Editing a nanobody against a Pseudomonas aeruginosa ACT domain protein

The starting nanobody covered one helix, several strands and an adjoining loop on its target, an ACT domain-containing protein from Pseudomonas aeruginosa. This surface mixed hydrophobic side chains with charged ones and accessible backbone. Nothing was measured: all structures and outcomes came from structure prediction.

Target sequence: CRASAWSPSTAARPWGRSSSIIVSMRNKPGALHELLVPFHNNGIDLTRIETRPSRSGKWTYVFFIDFVGHHKEPLIKDVLEKIGQEAVALKVLGSYPKAVL

Starting nanobody: QVQLVESGGGLVQAGDSLRLACAASGIKFDLSAMGWFRQAPGKEREYIARILIPIDKPYYADSVKGRYTISRDNAKNTAYLQMNSLKPEDTANYYCAAVELDDDDDGLHESEYWGQGTQVTVSS

Modelled complex:
Amino acid sequence: CRASAWSPSTAARPWGRSSSIIVSMRNKPGALHELLVPFHNNGIDLTRIETRPSRSGKWTYVFFIDFVGHHKEPLIKDVLEKIGQEAVALKVLGSYPKAVL
Amino acid sequence: QVQLVESGGGLVQAGDSLRLACAASGIKFDLSAMGWFRQAPGKEREYIARILIPIDKPYYADSVKGRYTISRDNAKNTAYLQMNSLKPEDTANYYCAAVELDDDDDGLHESEYWGQGTQVTVSS
């Protein structure tokens, strides 16, 4: 679906936002679950998760996460703070107009 | 190319306060985290505190909650560790650490940087 095609002067429709973050987490059983629980508990749709081990090897994994919402929304800020309790590091890549199907 | 330089260590008496600083230079992207660790003689390096820079949120190890405060100064790329009510058990070499996360044409990178440490000695 190309809902943004009806607004060619903009990259996407302004009412929807998606965000991307990178999170490094300690490599332990349940790390992925602990990362996802705050998103689930707050009803935030995840659109992509990718993972790889960190270069330091066996102590951290790095996750790419795309989700629906803007990183400055109060609900999203709360989620990011909860993730931070377990995260080694966090990067907010930004928020951008959401593609609508 | 990222360099971390700690300062502010020294010899103090039990009950004193001390403020450590960690200046970061050579940063290519915004840092994702800065933190402090310590290592006493004969012990493993111990996590103390970190700040997740994009959300400006500090986190602390239980061993130092209530006595230590981590903060930062964006203008100077500097993190601080305010240490209050120091005890002889806090005697250690204190290390600053920083993490850069980036995604470039070569893919995702996590880079971890360490300072050389600053000694804090707390006499009874």

Numbering ran sequentially along each chain rather than by an antibody scheme. All edits were to the binder, mostly arriving in groups, and lay in its three binding loops, CDR1 to CDR3. Each trial was built on and compared with the reference, the best design so far.

1. The p.Ile55Phe/p.Leu108Glu variant's predicted binding fell far below that of the reference, the starting design. Binder Ile55 (CDR2) had rested against target Leu80, Glu81 and Leu90, and binder Leu108 (CDR3) against target Ile22, Val62 and Phe64. The variant could not be placed reliably. A ring may have crowded the first patch, or a carboxylate may have been costly to bury in the second.

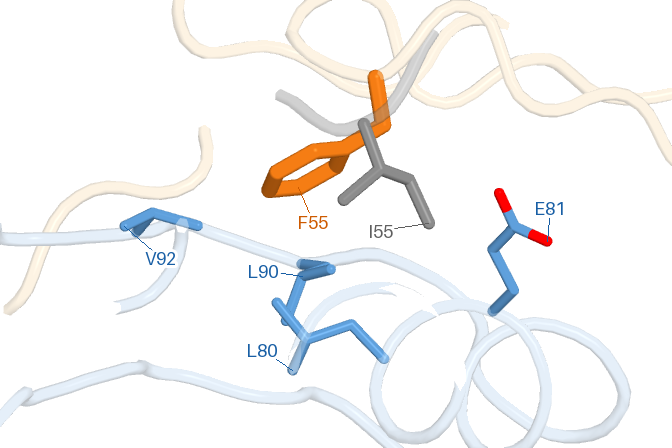
Binder p.Ile55Phe overlaid on the reference pose near target Leu80, Glu81 and Leu90, with the old side chain gray, the new one orange and target residues blue. Dashes in these pictures mark polar contacts in a single prediction; the description keeps to bonds found in a majority of the models.

2. For p.Asp103Arg/p.Ser111Asp/p.Glu112Trp, the computed strength of binding shrank sharply. Of these CDR3 residues, only Asp103 had a steady partner, target Phe64. All three edits changed the loop's charges, but no dependable binding mode emerged, and the contacts did not explain the loss.

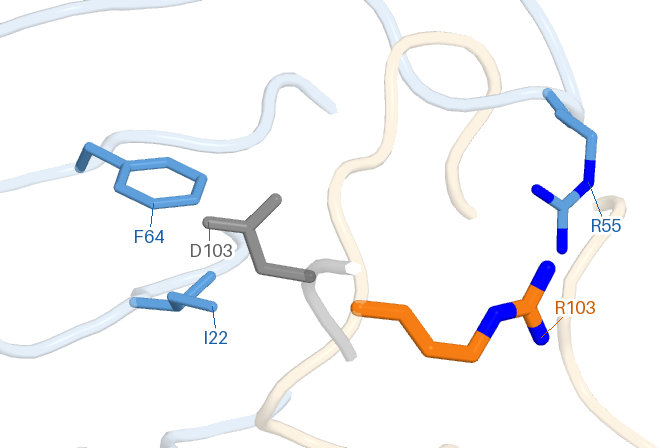
Binder p.Asp103Arg overlaid on the reference pose, with target Ile22, Arg55 and Phe64.

3. The p.Leu52Tyr/p.Leu101Ile/p.Asp103Val mutant was classified as strongly affinity-reducing in the prediction. Binder Leu52 (CDR2) had lain against target Gly84 and Ala89. In CDR3, Leu101 had nestled among target Ile22, Ala89, Leu90 and Lys91, making a backbone hydrogen bond to the last, and Asp103 had met target Phe64. The variant's position was uncertain. Tyrosine's bulk, or branching close to the CDR3 backbone, may have spoiled a close fit.

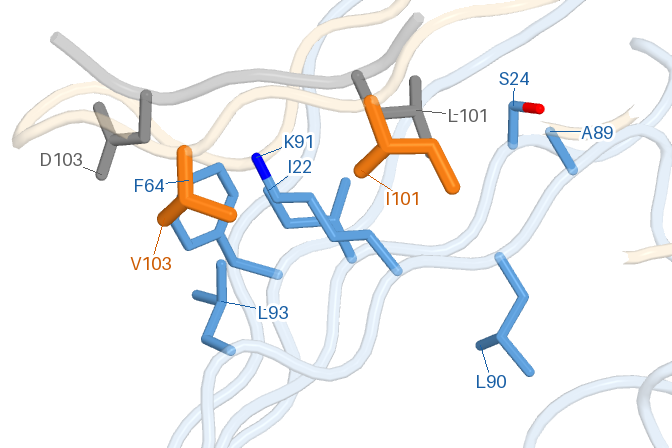
Binder p.Leu101Ile/p.Asp103Val overlaid on the reference pose, with target Ile22, Phe64, Ala89 and Lys91.

4. The p.Ala33Tyr/p.Ser111Gln variant was modelled as a much worse binder than the reference. Binder Ala33 (CDR1) had sat against target Ala89, while Ser111 (CDR3) had no lasting partner. No credible complex resulted, possibly because a gap filled by two methyl groups could not take a phenol ring.

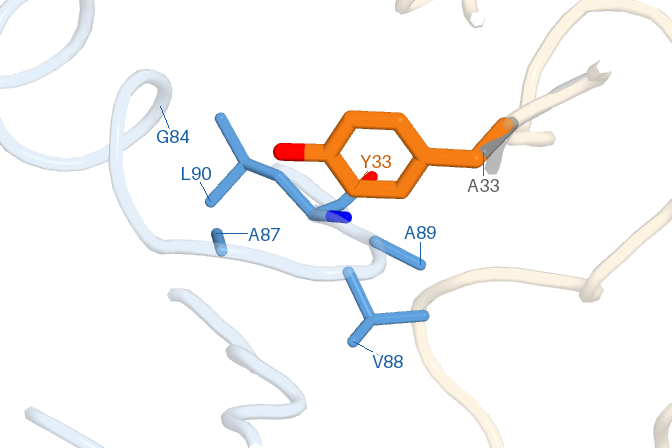
Binder p.Ala33Tyr overlaid on the reference pose, with target Val88, Ala89 and Leu90.

5. Predicted binding of p.Tyr59Pro/p.Glu110Lys trailed the reference by a wide margin. Binder Tyr59 (CDR2) had hydrogen-bonded to the backbone of target Glu81 and leaned on Gly84 and Gln85 in the same helix. Binder Glu110 (CDR3) had hydrogen-bonded to target Ser24, Ser54 and Thr60. The variant found no settled pose. Proline lacked the ring's reach, and lysine could not accept hydrogen bonds from those hydroxyls, so either could have mattered.

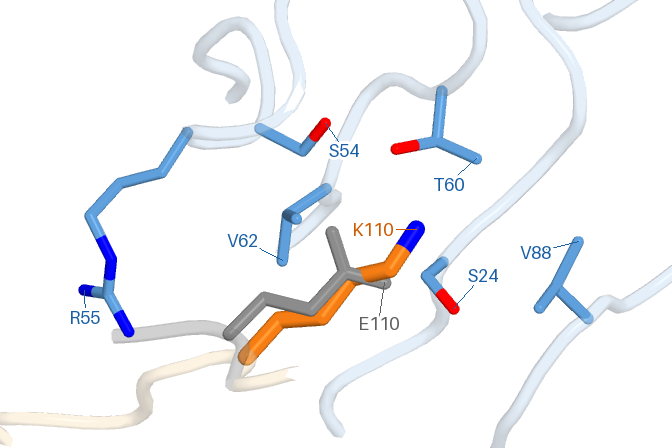
Binder p.Glu110Lys overlaid on the reference pose, with target Ser24, Ser54 and Thr60.

6. With p.Pro54Ala/p.Tyr59Thr/p.Asp102Gly, expected binding strength dropped steeply. In CDR2, Pro54 had contacted target Leu90 and Tyr59 the target helix; Asp102 (CDR3) had only grazed target Lys91. The new arrangement was unresolved. Threonine may have been too short to replace the aromatic ring, and the other edits may have loosened their loops.

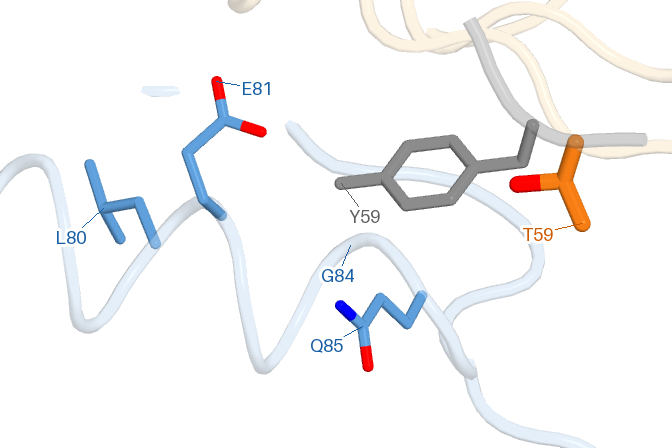
Binder p.Tyr59Thr, with target Glu81, Gly84 and Gln85.

7. The prediction classed p.Gly107Trp/p.Glu110Ser as strongly affinity-reducing. In CDR3, Gly107 had skimmed target Arg52, and Glu110 had bonded to the hydroxyl cluster of target Ser24, Ser54 and Thr60. No reliable placement remained. Serine probably could not span that cluster, though exchanging a flexible glycine for tryptophan could also have distorted the loop.

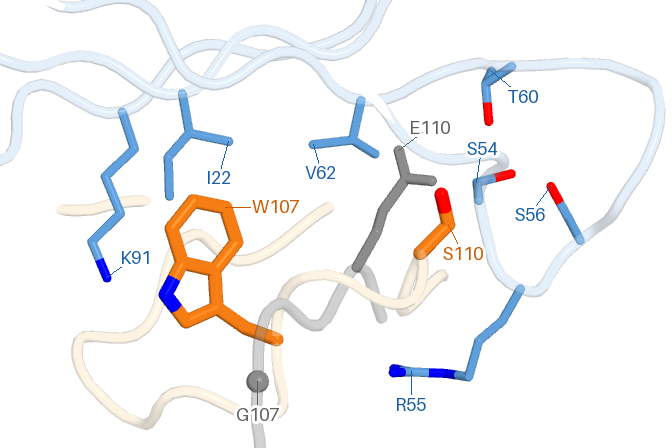
Binder p.Gly107Trp/p.Glu110Ser overlaid on the reference pose, with target Ser54, Arg55 and Thr60.

8. The p.Phe29Glu/p.Glu112Trp variant was predicted to be a better binder than the reference. Neither binder Phe29 (CDR1) nor Glu112 (CDR3) had held a steady target contact. Now Glu29 formed a salt bridge with target Lys91, and Trp112 lay against target Val88. Two idle positions had gained chemically matched partners, although their contributions could not be separated. This variant became the reference.

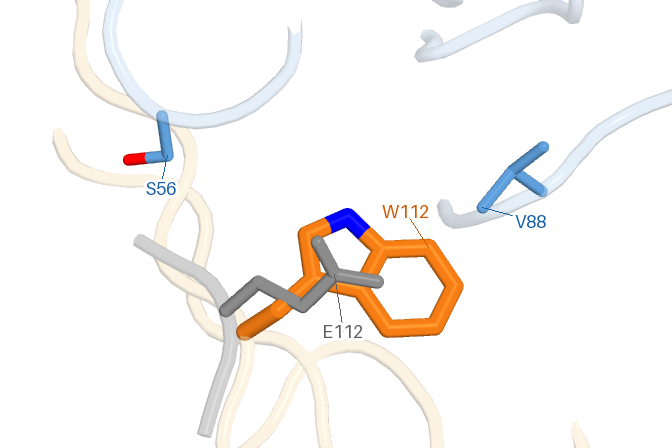
Binder p.Glu112Trp, with target Ser56 and Val88.

9. The p.Leu101Gly/p.Leu108His/p.Ser111Lys variant's computed binding greatly underperformed the reference. In CDR3, Leu101 had filled the site around target Ile22 and Ala89, Leu108 had touched target Ile22 and Val62, and Ser111 had brushed target Ser56. The variant could not be located with confidence. Removing one leucine side chain and making the other polar plausibly weakened the hydrophobic hold, and lysine added positive charge in the region of target Arg55.

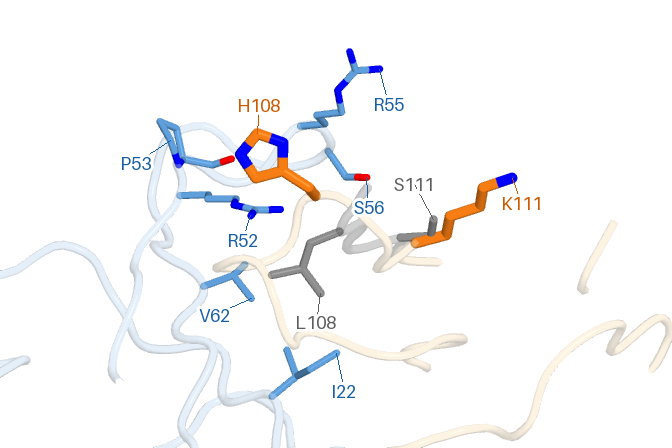
Binder p.Leu108His/p.Ser111Lys overlaid on the reference pose, with target Ile22, Arg55, Ser56 and Val62.

10. For p.Tyr59Asp/p.His109Arg, predicted binding strength fell heavily. Binder Tyr59 (CDR2) had bonded to the backbone of target Glu81, and His109 (CDR3) had rested on target Arg55. No trustworthy pose followed. Each edit put a charge near a like one, which may have been repulsive, and aspartate also gave up the ring.

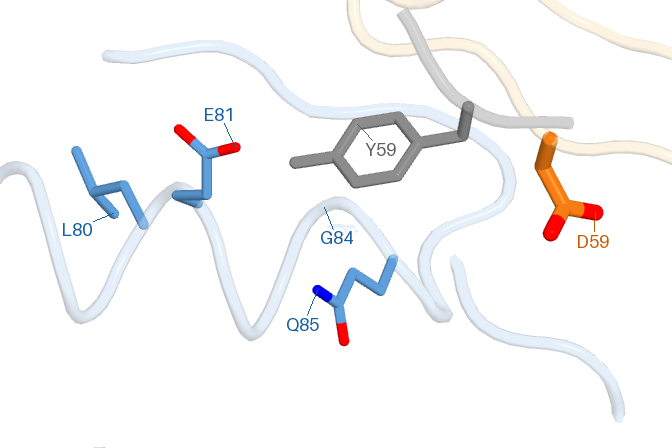
Binder p.Tyr59Asp, with target Glu81, Gly84 and Gln85.

11. The p.Ser32Trp/p.Leu52Thr/p.Leu108Trp mutant was computed to be strongly affinity-reducing. Binder Ser32 (CDR1) had lightly met target Ala89, Leu90 and Lys91. Binder Leu52 (CDR2) had covered target Gly84 and Ala89, and Leu108 (CDR3) target Ile22 and Val62. The binding mode became indeterminate. The tryptophans may have been too large, and threonine too short and polar.

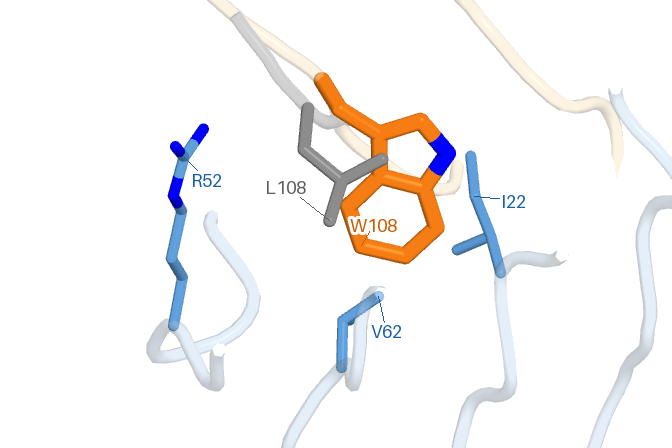
Binder p.Leu108Trp overlaid on the reference pose, with target Ile22, Arg52 and Val62.

12. The p.Asp103Arg variant was modelled as a better binder than the reference. At this CDR3 position, aspartate had made only glancing contact with target Ile22, Phe64 and Leu93. Arginine formed a salt bridge with target Glu50 and lay against Phe64, while binder Leu101 gained target Val23. These gains apparently outweighed the nearby like charge of target Arg48. The edit, tested alone here, had been part of the failure in trial 2, so its company evidently mattered. It was carried into the new reference.

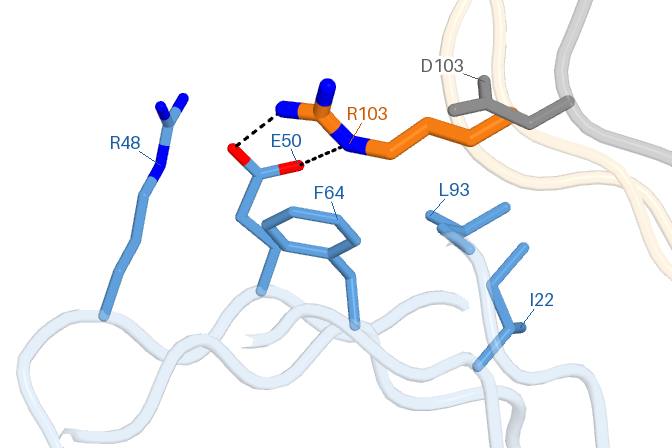
Binder p.Asp103Arg, with target Arg48, Glu50 and Phe64.

13. Predicted binding of p.Leu52Phe/p.Tyr59Val lagged far behind the reference. These CDR2 residues had both touched target Gly84, with Leu52 also reaching target Ala89 and Tyr59 target Glu81 and Gln85. The variant gave no convincing complex. Phenylalanine may have overfilled a shallow site while valine left too little surface.

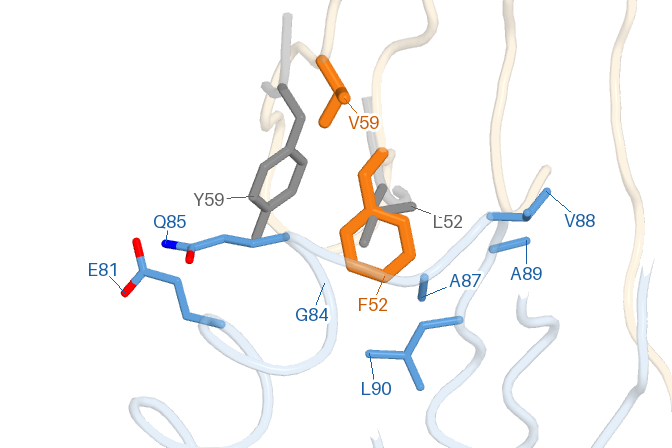
Binder p.Leu52Phe/p.Tyr59Val, with target Glu81, Gly84, Gln85 and Ala89.

14. With p.Ile55Met/p.Val99Ala/p.Leu108Gly, modelled binding strength shrank greatly. Binder Ile55 (CDR2) had met target Leu80, Glu81 and Leu90, and Val99 (CDR3) target Ala89. Binder Leu108 (CDR3) by now lay across target Thr51, Arg52, Val62, Phe63 and Phe64, with a backbone hydrogen bond to Arg52. The pose became unreliable, perhaps because both CDR3 edits stripped away hydrophobic surface and methionine fitted less firmly.

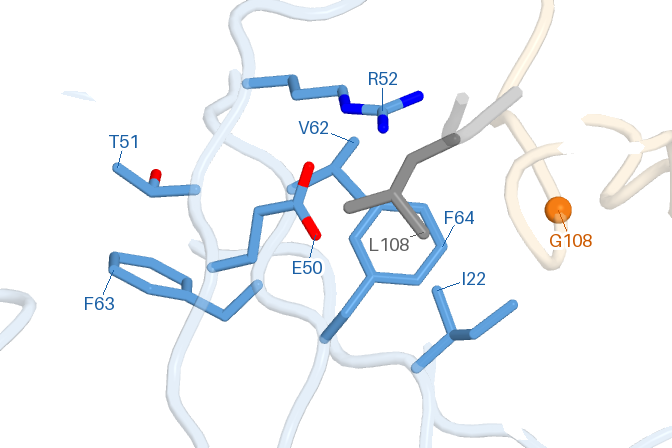
Binder p.Leu108Gly, with target Thr51, Arg52, Val62 and Phe64.

15. The predicted classification of p.Tyr59Leu/p.Arg103Lys/p.Asp106Leu was strongly affinity-reducing. In CDR3, Lys103 kept arginine's contacts, including the bridge to target Glu50, and Leu106, like aspartate, only skimmed target Arg52. In CDR2, Leu59 retained target Gln85 but lost Gly84 and the bond to Glu81. Binder Arg50 also lost its hydrogen bonds to the backbone of target Gly84 and Gln85, and binder Ile55 left target Glu81. This suggested a weaker grip on the helix with nothing gained in return.

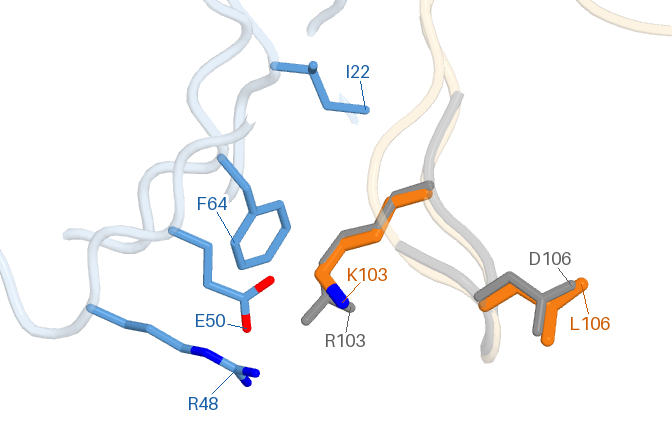
Binder p.Arg103Lys/p.Asp106Leu, with target Arg48, Glu50 and Phe64.

16. The p.Leu52Arg/p.Leu108Pro variant was expected to be a far worse binder than the reference. Binder Arg52 (CDR2) kept target Gly84 but lost Ala89. Binder Pro108 (CDR3) held target Val62, Phe63 and Phe64 and gained Glu50, but lost Thr51 and Arg52, backbone bond included; proline has no amide hydrogen to donate. Binder Pro54 also left target Leu90, and Ile55 left target Leu80 and Glu81, suggesting that CDR2 had been displaced.

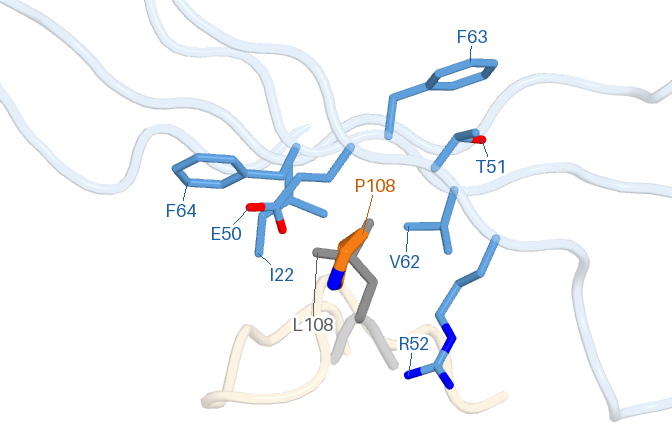
Binder p.Leu108Pro, with target Glu50, Arg52, Val62 and Phe64.

17. The p.Pro54Ala/p.Tyr59Trp/p.Ser111Asp variant's predicted binding outperformed the reference. In CDR2, Ala54 kept proline's contact with target Leu90, while Trp59 traded tyrosine's helix contacts for target Arg26, a suitable partner for an aromatic ring. In CDR3, previously unengaged position 111 formed a salt bridge with target Arg55. Binder Leu52 gained target Ala87, and binder Lys57 shifted its packing from target Glu81 to Gly84 and Gln85. Binder Arg50 lost its bond to target Gln85, and Leu101 its contact with target Ser24. The new pairings presumably outweighed the losses, and all three edits were kept.

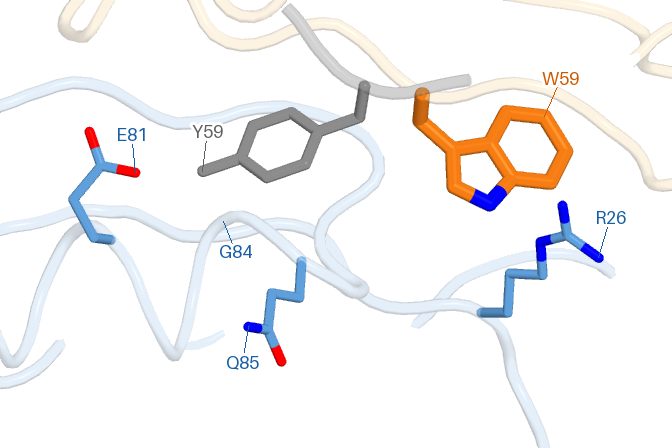
Binder p.Tyr59Trp, with target Arg26, Glu81, Gly84 and Gln85.

The best design was that of trial 17, p.Phe29Glu/p.Pro54Ala/p.Tyr59Trp/p.Asp103Arg/p.Ser111Asp/p.Glu112Trp. It had a confidently modelled interface and was predicted to bind far better than the start. It contained all three edits of trial 2, showing how strongly their effect depended on the surrounding sequence.

Final nanobody: QVQLVESGGGLVQAGDSLRLACAASGIKEDLSAMGWFRQAPGKEREYIARILIAIDKPWYADSVKGRYTISRDNAKNTAYLQMNSLKPEDTANYYCAAVELDRDDDGLHEDWYWGQGTQVTVSS

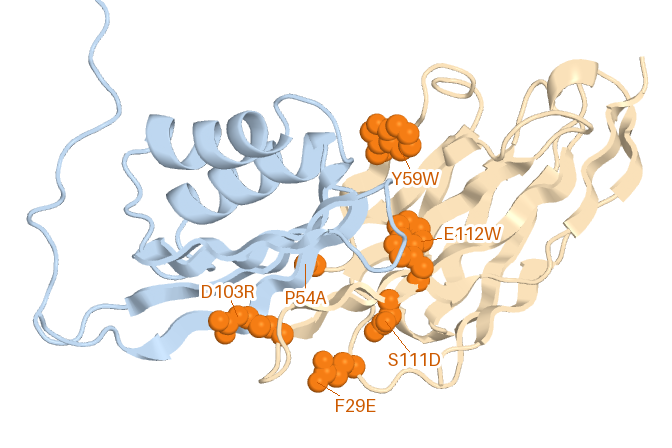
The final complex, with the target pale blue, the binder pale orange and side chains that differ from the start as orange spheres.

The predictions favored an aliphatic core: binder Ala33, Leu52, Val99 and Leu101 around target Ala89, Ile55 on target Leu80 and Leu90, and Leu108 on target Val62 and Phe64. Binder Arg50 bonded to the backbone of target Gly84 and Ala87, and Glu110 to the target's hydroxyl cluster. Large aromatics suited binder 59, by target Arg26, and binder 112, by target Val88 and Trp59. Framework residues Phe37 and Tyr47 of the binder also met that target tryptophan.

Around this core, the predictions favored complementary charges: acids at binder 29 and 102 for target Lys91, an acid at 111 for target Arg55, lysine at 57 for target Glu81, and arginine at 103 for target Glu50, the only edit tested alone. They disfavored variants that enlarged, shrank or charged the core residues, replaced binder Glu110, or put a nonaromatic residue at binder 59, although those changes always came with other edits.